The target is a carbon-nitrogen hydrolase family protein from Xanthomonas, possibly one domain of it; the binder is a 63-residue minibinder.

Target sequence: MKLTAAQILSTPGQIEENISKHLDVIRLAASRGADVLVFPELSLTGYEPGLAQALAVHPADQRFDQFQLASDRHGMPIAVGAPTKGAKGTEISMLCFQPGLERTSYSKQQLHPDEFPFFTAGTEQLVLRHADQLLAPAICYESLQASHAEQAAASGAGVYLASVAKSERGMTSAYSHYPTIAKTHSDTPRIS

Starting binder, the first template: MKNPENPVVIDFKKGIPLILRGWIDDEDEAKVRILKAIGNTENVKIKAVLFDDESYIVEIELQ

This is the structural model for those sequences.
Amino acid sequence: MKLTAAQILSTPGQIEENISKHLDVIRLAASRGADVLVFPELSLTGYEPGLAQALAVHPADQRFDQFQLASDRHGMPIAVGAPTKGAKGTEISMLCFQPGLERTSYSKQQLHPDEFPFFTAGTEQLVLRHADQLLAPAICYESLQASHAEQAAASGAGVYLASVAKSERGMTSAYSHYPTIAKTHSDTPRIS
Amino acid sequence: MKNPENPVVIDFKKGIPLILRGWIDDEDEAKVRILKAIGNTENVKIKAVLFDDESYIVEIELQ
């Protein structure tokens, strides 16, 4: 299984422009045989807490049909970061597109304290099945919390997929259970 | 304040925390840190692929 994490520079608040950037990276990942592709926290809007309520989307938004078509075409689950409208407020979500399945969403359950003024927490863990693996999503700060990873394992997940914003705060202070793969310029620089 | 590059793919191994942070200016050092944190490298290949000046993907292949 080839797990692929994207890093992109989102243009703040420009959802359609950011969709185009996501689609470009999706094409790259697919051309390289990626089995799963995960985008950063809030990748559709950028990490803009002050804009999130106004920018919040529904997972069923027709603008995201392009992600579902790409997922279907390439046989590749795709997870995209977005602020979503929840019952109690704006949630930090991973929009999950799976080949041949209805799209789903996962909302960040353990918010960073700096996020409390802008967002409300999700209440349910998601588990995705792909290629005989069970994959549990996680978003940024909560992936640093041992309790979140332990609950994902208890749900049967063998893979823990975390999305992180480029400007993640507080990463230097909480780390015993957070595996991070830093940017690398591989010793094999061939890009096809 | 900084733009740390934090692409995150988490290998869900009990009791094996991977802690990488901030900028890594030396790709050989980054590769060594990733390999040490993941443990046995026979089953894992890690590659960064640049898309443009501001975008890239990190591939992790589980065997």
């Amino acid at each position: 299984m080839k797990l692929t994490a994207a890093q992109i520079l989102s243009t703040p608040g420009q959802i359609e422009e950011n969709i185009s950037k996501h689609l470009d990276v999706i094409r790259l990942a697919a051309s390289r045989g990626a089995d799963v592709l995960v985008f950063p926290e809030l990748s559709l809007t950028g990490y803009e807490p002050g804009l999130a309520q106004a920018l919040a989307v529904h997972p069923a938004d027709q603008r995201f049909d392009q992600f579902q078509l790409a997922s279907d075409r390439h046989g590749m689950p795709i997870a995209v970061g977005a602020p979503t409208k929840g019952a109690k407020g704006t949630e930090i979500s991973m929009l999950c597109f799976q080949p041949g399945l209805e799209r789903t969403s996962y909302s960040k359950q353990q918010l960073h304290p700096d996020e409390f003024p802008f967002f409300t927490a999700g209440t349910e863990q998601l588990v995705l099945r792909h290629a005989d693996q069970l994959l549990a999503p996680a978003i940024c700060y909560e992936s640093l919390q041992a309790s979140h990873a332990e609950q994902a394992a208890a749900s049967g997940a063998g893979v823990y997929l975390a999305s992180v914003a480029k400007s993640e705060r507080g990463m230097t202070s909480a780390y015993s259970h957070y595996p991070t793969i830093a940017k690398t310029h591989s010793d094999t620089p061939r890009i096809s | 304040m900084k733009n740390p590059e934090n692409p995150v793919v988490i290998d869900f191994k009990k009791g094996i925390p991977l802690i990488l942070r901030g900028w890594i200016d030396d790709e050989d050092e980054a590769k060594v840190r990733i390999l040490k944190a993941i443990g046995n490298t026979e089953n894992v290949k890690i590659k960064a692929v640049l898309f443009d000046d501001e975008s890239y993907i990190v591939e992790i292949e589980l065997q």

The structures and binding outcomes here are all computed, not measured, and any of them may be mistaken.

The site combines a target strand, Met1 to Gln7, with helix residues Asp24 to Arg32 and a second helical patch around Tyr175. In the starting model, binder strand 5 pairs with the target strand through backbone hydrogen bonds from Tyr56, Val58, Ile60 and Leu62. Binder Ile57 lies against target Thr4, Ala6, Leu28 and Ala29, while binder Glu59 forms a salt bridge with target Arg32. Binder Phe51 covers Asp24 and Leu28, and binder Ile19 and Arg21 meet Tyr175.

**Variant 1: N6W/L18E/Y56D**

What happens when binder strand 1 takes N6W, strand 2 takes L18E and strand 5 takes Y56D?

Prediction: the variant scores level with the template, which stays unchanged. Asn6 only grazes target Gln7 and Val164; Trp6 lies firmly against Gln7. Position 18 has no lasting contact either way. Asp56 keeps both the backbone hydrogen bond with Gln7 and the contact against it, probably because that pairing does not rely on the tyrosine ring. The binder also shifts in its modelled position.

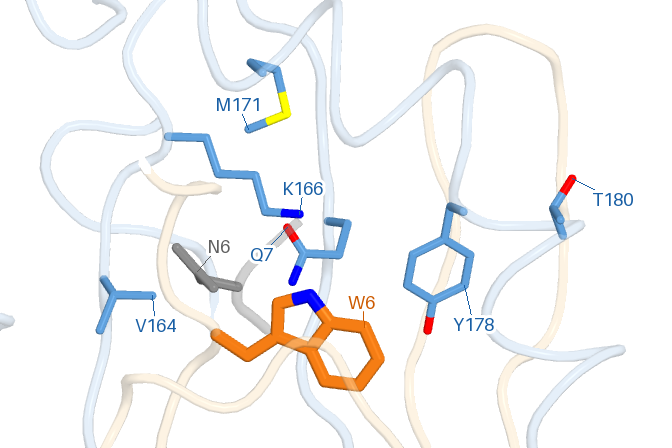
Close-up of N6W near target Gln7, Val164 and Met171, with the old side chain gray, the new one orange and the target's residues blue. Throughout, dashed lines are the polar contacts of just the one model drawn; the text goes by what most predictions agree on, which may be fewer bonds.

**Variant 2: N6D/T41I/F51Y**

Now strand 1 takes N6D, a loop takes T41I and strand 4 takes F51Y. Does binding change?

Prediction: it is computed to be neither favorable nor unfavorable, so the template stands. Tyr51 rests on target Asp24 and Leu28 just as Phe51 does, plausibly because both are large aromatics. Asp6 loses the light touch of Asn6, and position 41 stays clear of the target. The pose shifts, and binder Val49 gains contact with Leu28.

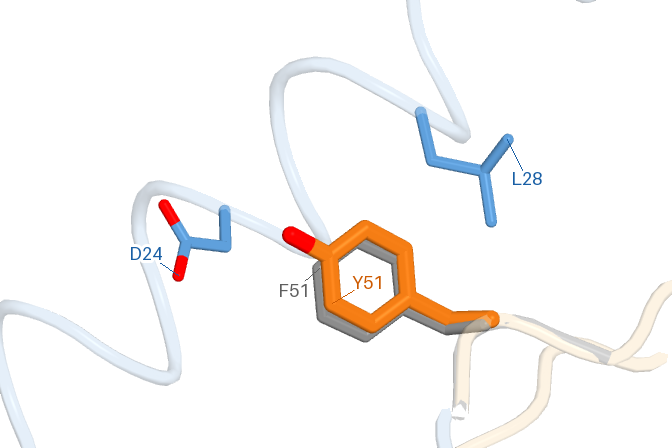
Close-up of F51Y beside target Asp24 and Leu28.

**Variant 3: K31H/A48I/V49T**

What do K31H in strand 3 and A48I/V49T in strand 4 do together?

Prediction: the variant is expected to bind about as well as the template, which is kept. Thr49 stays against target Arg32 and adds a hydrogen bond to it, as a polar side chain can. Positions 31 and 48 make no lasting contact before or after. With a shifted pose, Phe51 loses Asp24, Glu54 loses Leu9, and Ile57 trades Ala29 for Arg32. These losses may offset the new bond.

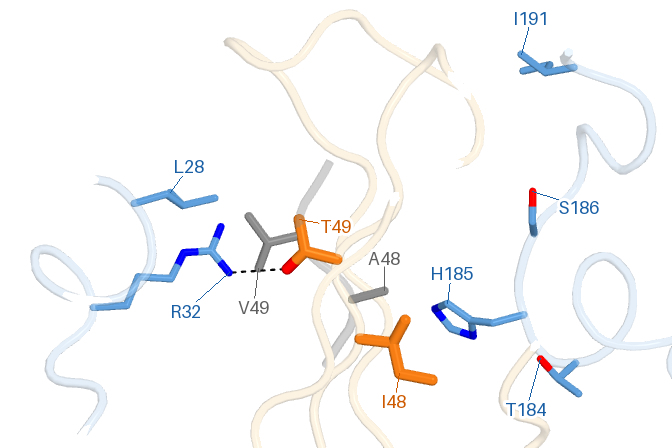
Close-up of V49T and A48I, with target Leu28 and Arg32 among the residues drawn.

**Variant 4: I24V/E27Q/F51V**

Strand 2 takes I24V, a loop takes E27Q and strand 4 takes F51V. Is the smaller side chain at 51 costly?

Prediction: no clear change is computed, and the template remains. Val51 still lies against target Leu28 but exchanges Asp24 for Val25; a greasy side chain of either size seems able to use this patch. Val24 and Gln27 gain only glancing contacts, with target Lys166 and His185. The pose shifts here too.

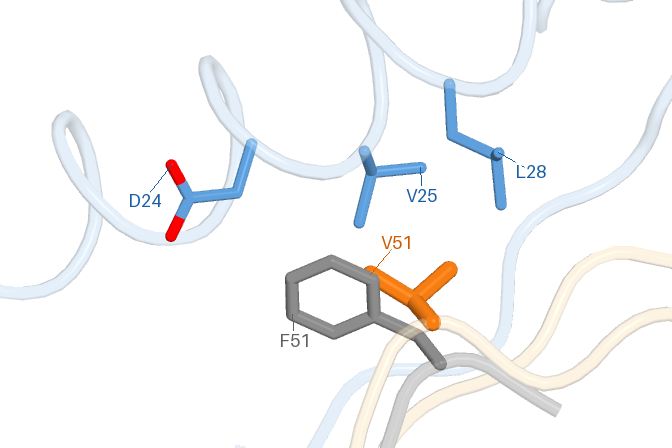
Close-up of F51V beside target Asp24, Val25 and Leu28.

**Variant 5: A48M/E59M/I60L**

How does the template respond to A48M in strand 4 and E59M/I60L in strand 5?

Prediction: the variant scores about the same, and the template is retained. In the template, Glu59 touches target Lys2 and Arg32 and forms its salt bridge with Arg32; Ile60 pairs through its backbone with Leu3, and Ala48 has no lasting contact. The model does not settle on a trustworthy arrangement for the variant, so its new contacts cannot be read and the result stays unexplained.

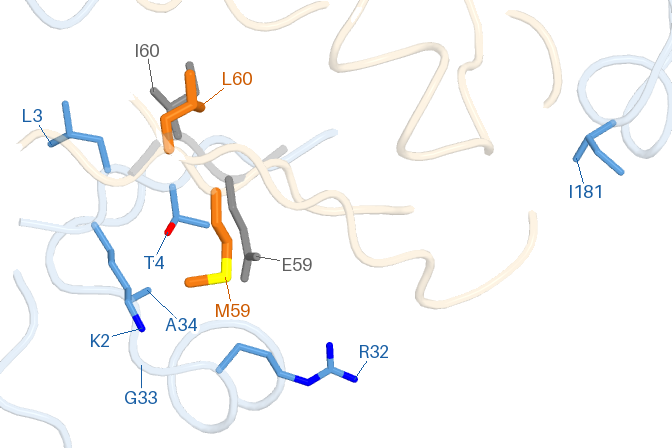
Close-up of E59M and I60L, with target Lys2, Leu3 and Arg32 among the residues drawn.

**Variant 6: E5L/P7I/E54D**

Strand 1 takes E5L/P7I and a loop takes E54D. What follows?

Prediction: the variant is predicted to bind better, and all three swaps enter the template. Ile7 grazes target Ala5, Leu161 and Ala162, where Pro7 grazes Gln7. Nearby, Asn6 gains a backbone hydrogen bond with Val164 plus one from its side chain to that residue's backbone, and Val8 pairs with Ala162. Proline suits strands poorly, so its removal may help this edge pair, though the swaps are not tested apart. Leu5 makes no lasting contact, Asp54 keeps Leu9, and the pose shifts.

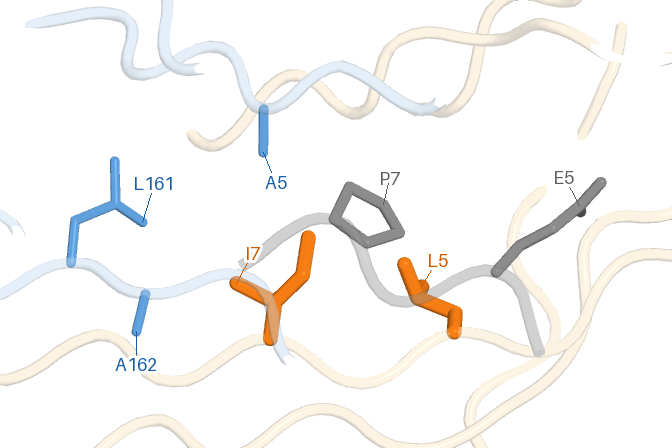
Close-up of P7I and E5L near target Ala5, Leu161 and Ala162, with the old binder laid onto the new pose.

**Variant 7: F12M/E61L/L62H**

A loop takes F12M and strand 5 takes E61L/L62H. Can these positions absorb the change?

Prediction: the variant is predicted to bind worse, so none of its swaps is kept. Met12 still fills much of the pocket around target Ala153, Gly158, Tyr160 and His185, and gains a backbone hydrogen bond with Ser186. Leu61 touches Lys2 but loses Glu61's salt bridge. His62 keeps the backbone bond with Met1 but leaves Leu3 and Val159. Asn6 also loses its side-chain hydrogen bond to Val164's backbone. The lost charge pairing and greasy contact may both contribute.

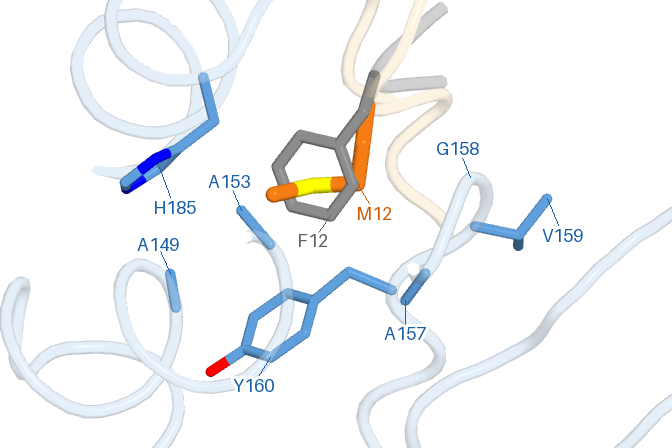
Close-up of F12M in the pocket of target Ala153, Gly158, Tyr160 and His185.

**Variant 8: N6E/E27D/D53E**

What if strand 1 takes N6E while two loops take E27D and D53E?

Prediction: the variant is computed to be far more favorable, and all three swaps join the template. Glu6 keeps the backbone pairing with target Val164 but gives up Asn6's side-chain hydrogen bond and its contacts with Val164 and Met171. Positions 27 and 53 have no lasting contact in either version. Elsewhere, Pro4 gains a backbone hydrogen bond to Gln7 and Phe51 reaches Val25. These modest changes do not explain so large a gain.

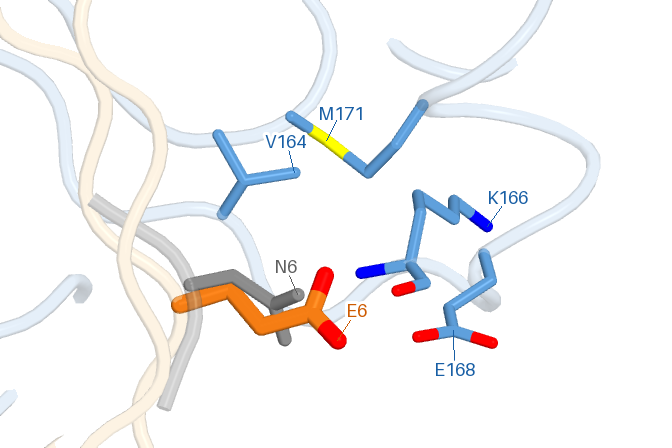
Close-up of N6E beside target Val164, Lys166, Glu168 and Met171.

**Variant 9: I38E/F51E/E59M**

Strand 3 takes I38E, strand 4 takes F51E and strand 5 takes E59M. Does the template gain or lose?

Prediction: the variant scores above the template, and its three swaps are carried forward. Glu38 stays against target Pro179 and its backbone gains a hydrogen bond to Tyr175. Glu51 loses Val25 and Leu28 and sits near like-charged Asp24. Met59 gives up salt bridges with Lys2 and Arg32 but still touches both, adding Ala34. Asn3 gains a hydrogen bond to Gln7, and Pro17 gains a backbone bond to Tyr175. The charge clash at 51 is an unlikely source of the gain, but no variant isolates the real one.

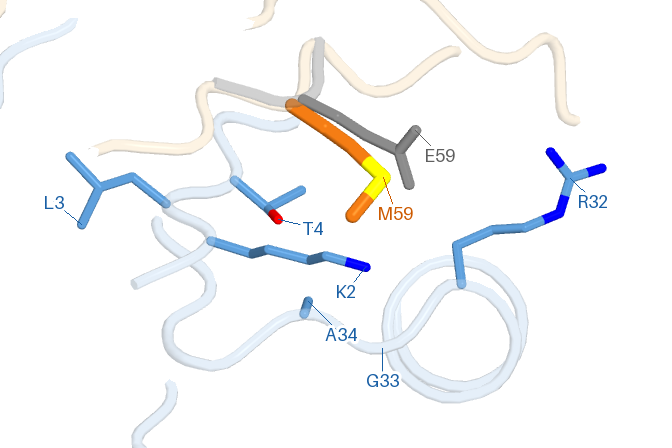
Close-up of E59M beside target Lys2, Arg32 and Ala34.

**Variant 10: E51S/M59E/E61D**

With E51S in strand 4 and M59E/E61D in strand 5, what changes?

Prediction: the variant comes out roughly even, and the template holds. Ser51 removes the like charge near target Asp24 but only grazes it, Val25 and Leu28. Glu59 regains salt bridges with Lys2 and Arg32 while losing Ala34. Asp61 grazes Met1 and Lys2, perhaps because it is shorter than glutamate. Lys13 loses its backbone bond with Asp187. Restored salt bridges bring no clear predicted benefit in this combination.

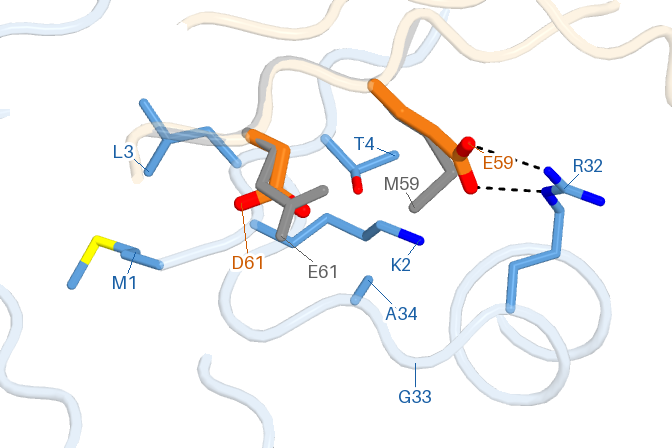
Close-up of M59E and E61D, with target Met1, Lys2 and Arg32 among the residues drawn.

**Variant 11: E51Q/I57A/L62M**

Strand 4 takes E51Q, and strand 5 takes I57A/L62M. How much does the trimmed side chain at 57 matter?

Prediction: little net change is computed, so the template stays. Ala57 only grazes target Thr4, Ala5, Ala6, Val25 and Leu28, where Ile57 lies firmly against Thr4, Ala6, Leu28 and Ala29. Met62 keeps the backbone bond with Met1 but loses Leu3 and Val159. Uncharged Gln51 covers Asp24, Val25 and Leu28, which may compensate for those losses.

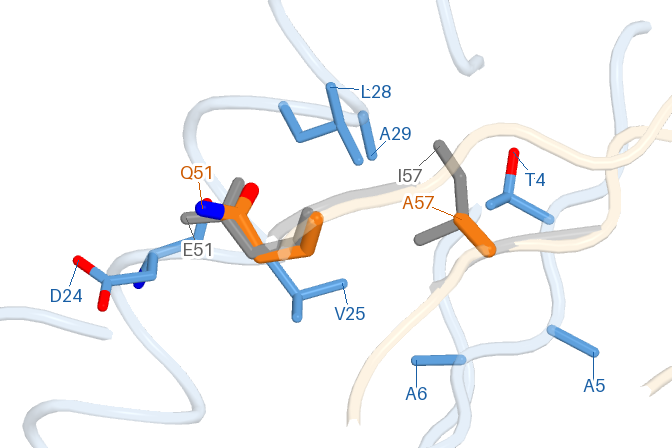
Close-up of I57A and E51Q, with target Thr4, Ala6, Asp24 and Leu28 among the residues drawn.

**Variant 12: L5H/V9A/L18M**

What comes of L5H/V9A in strand 1 with L18M in strand 2?

Prediction: the variant is expected to bind about equally well, and the template is unchanged. His5 touches target Ala5 and Gln7 and hydrogen-bonds to Ser163, while Leu5 lies against Gln7 and Ser163. Ala9 grazes fewer residues than Val9, in keeping with its size. Met18, like Leu18, just brushes Tyr175. Asn3 loses its hydrogen bond to Gln7.

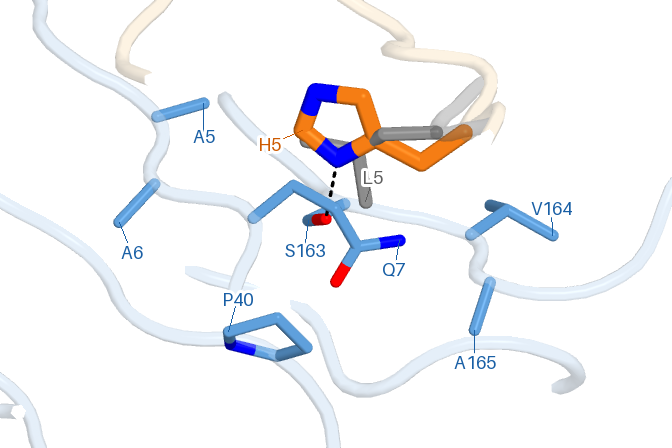
Close-up of L5H, with target Ala5, Gln7 and Ser163 among the residues drawn.

**Variant 13: E6L/V9I/E61S**

Strand 1 takes E6L/V9I and strand 5 takes E61S. Does a greasy residue at 6 serve as well?

Prediction: the variant scores close to the template, which is kept. Leu6 retains the backbone pairing with target Val164 and touches Val164 and Lys166. It loses Glu6's side-chain hydrogen bond to Glu168's backbone and its contact with Met171. Ile9 settles against Leu161, while Ser61 only grazes Met1 and Lys2. Asn3 loses its hold on Gln7. The larger Ile9 may offset some losses.

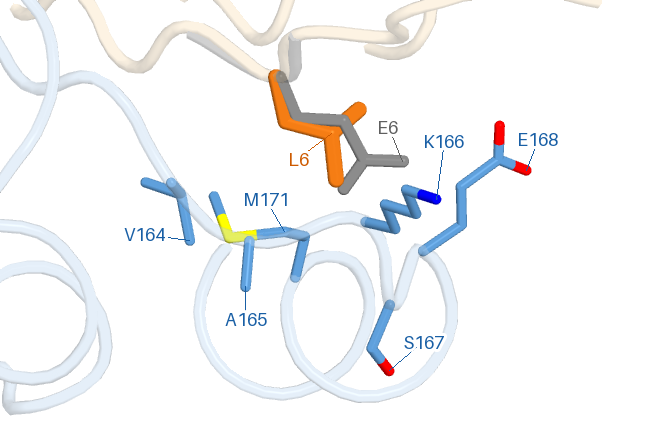
Close-up of E6L, with target Val164, Lys166, Glu168 and Met171 among the residues drawn.

**Variant 14: I10W/D54F/I57S**

What follows from I10W in strand 1, D54F in a loop and I57S in strand 5?

Prediction: the variant is predicted to bind far more weakly, and the template stands. Trp10 keeps the backbone bond with target Tyr160 but leaves the side-chain contacts with Tyr160, Tyr178 and Ala182 for Ala149. Phe54 stays on Leu9, adding a backbone bond there and contact with Lys21. Ser57 keeps only Ala6. The pose shifts, and Asn3 loses its bond to Gln7. Tryptophan's bulk and serine's small, polar side chain are both plausible causes, not separated here.

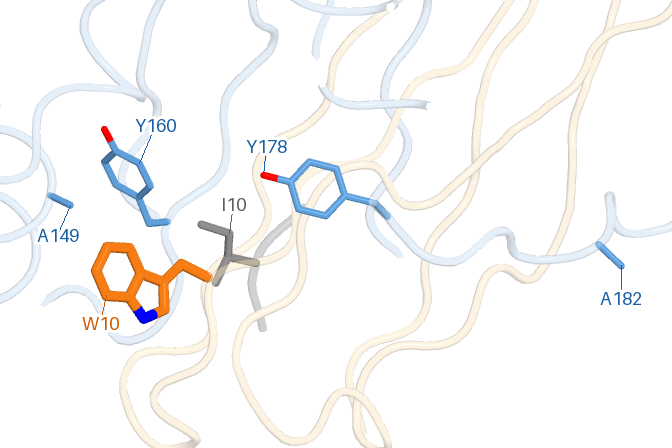
Close-up of I10W beside target Ala149, Tyr160, Tyr178 and Ala182.

**Variant 15: L5F/E51W/V58A**

Strand 1 takes L5F, strand 4 takes E51W and strand 5 takes V58A. Do the larger aromatics help?

Prediction: the variant is computed to be far less favorable, so the template remains. Trp51 covers target Asp24, Val25 and Leu28, yet Phe5 loses Leu5's contacts with Gln7 and Ser163. Ala58 keeps its backbone bond with Ala5. Asn3 and Pro4 both lose their contacts with Gln7. Phe5 may be too bulky to sit where Leu5 does, but the contacts do not fully account for the large drop.

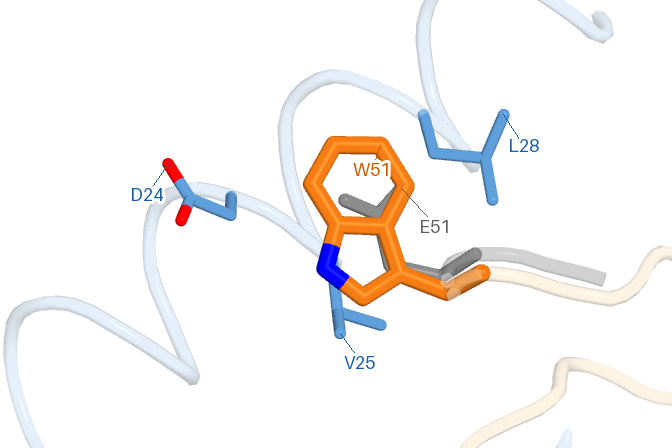
Close-up of E51W beside target Asp24, Val25 and Leu28.

**Variant 16: E6R/F12W/V58S**

How do E6R in strand 1, F12W in a loop and V58S in strand 5 fare?

Prediction: the variant scores far below the template, which is retained. Arg6 keeps the backbone pairing with target Val164 but loses the side-chain bond to Glu168's backbone. Trp12 gives up Ala153, Ala157 and Val159 for Ala149 and Ala182, and loses the backbone bond with Ser186. Ser58 keeps its pairing with Ala5. The pose shifts, and Asn3 and Pro4 lose Gln7. Tryptophan may be too large for the pocket that holds Phe12, though the swaps come together.

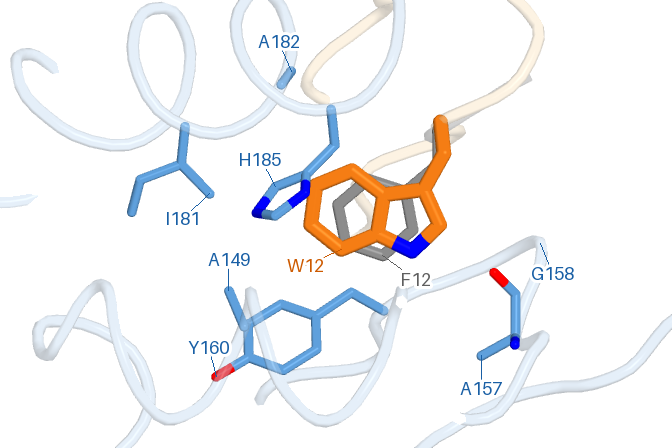
Close-up of F12W, with target Ala157, Gly158, Tyr160 and His185 among the residues drawn.

**Variant 17: D11Q/G15I/L35Y**

Finally for this template, what do D11Q in strand 1, G15I in strand 2 and L35Y in strand 3 do?

Prediction: the variant is predicted to bind worse, and its swaps are dropped. Gln11 still only grazes target Gly158, adding Val159. Ile15 loses Gly15's light touch on Ala182 and Ser186, and Tyr35 loses Leu35's contact with Glu168. Asn3, Val8 and Phe12 each lose a contact as well. The added bulk at 15 may be hard to fit near the target, but the variant does not single it out.

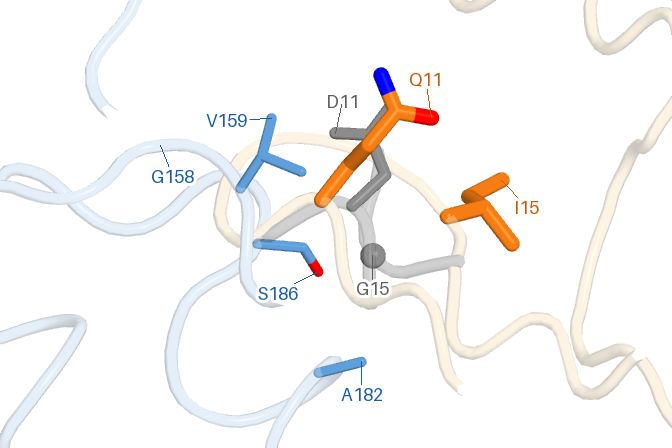
Close-up of G15I and D11Q beside target Gly158, Val159, Ala182 and Ser186.

**The overall best and what this target wants**

The overall best is the template formed at variant 9, predicted to bind far better than the starting design. It carries E5L, N6E, P7I, E27D, I38E, F51E, D53E, E54D and E59M.

Final binder: MKNPLEIVVIDFKKGIPLILRGWIDDDDEAKVRILKAEGNTENVKIKAVLEDEDSYIVMIELQ

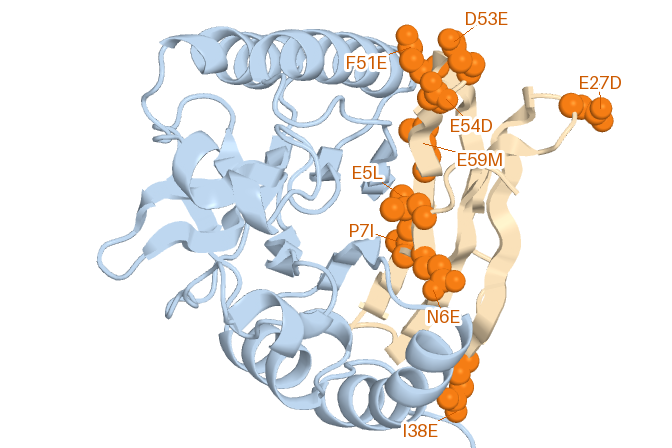
The whole final complex, with the target pale blue, the binder pale orange and the side chains that differ from the start shown as orange spheres.

The predictions favor a binder with two pairing edges. Strand 5 pairs with target Met1 to Gln7 through positions 56, 58, 60 and 62; strand 1 pairs with Tyr160, Ala162 and Val164 through positions 10, 8 and 6. Backbone pairing often survives a side-chain swap, but it does not guarantee a good predicted outcome.

At 10, isoleucine suits the patch of Tyr160, Tyr178 and Ala182; tryptophan appears only in a much weaker variant. At 12, phenylalanine fills the pocket around Ala153, Gly158, Tyr160 and His185, and both methionine and tryptophan appear in losing combinations. At 57, a greasy side chain looks sensible: alanine is tolerated in one combination, while serine accompanies a large loss. Leucine at 62 adds contact with Leu3 and Val159, though methionine there comes out level.

Position 5 accepts leucine or histidine, with phenylalanine suspect. Position 6 works with glutamate and tolerates leucine; arginine is doubtful. Position 51 is permissive, and the final glutamate's closeness to Asp24 is no evidence that like charges help. At 59, methionine and glutamate score alike in the later template, so touching Lys2 and Arg32 may matter more than a salt bridge.

The main cautions are extra bulk at 10, 12 and perhaps 15, and proline at 7 within the pairing edge. Each comes from combined swaps, so each is a lead to test singly rather than a rule.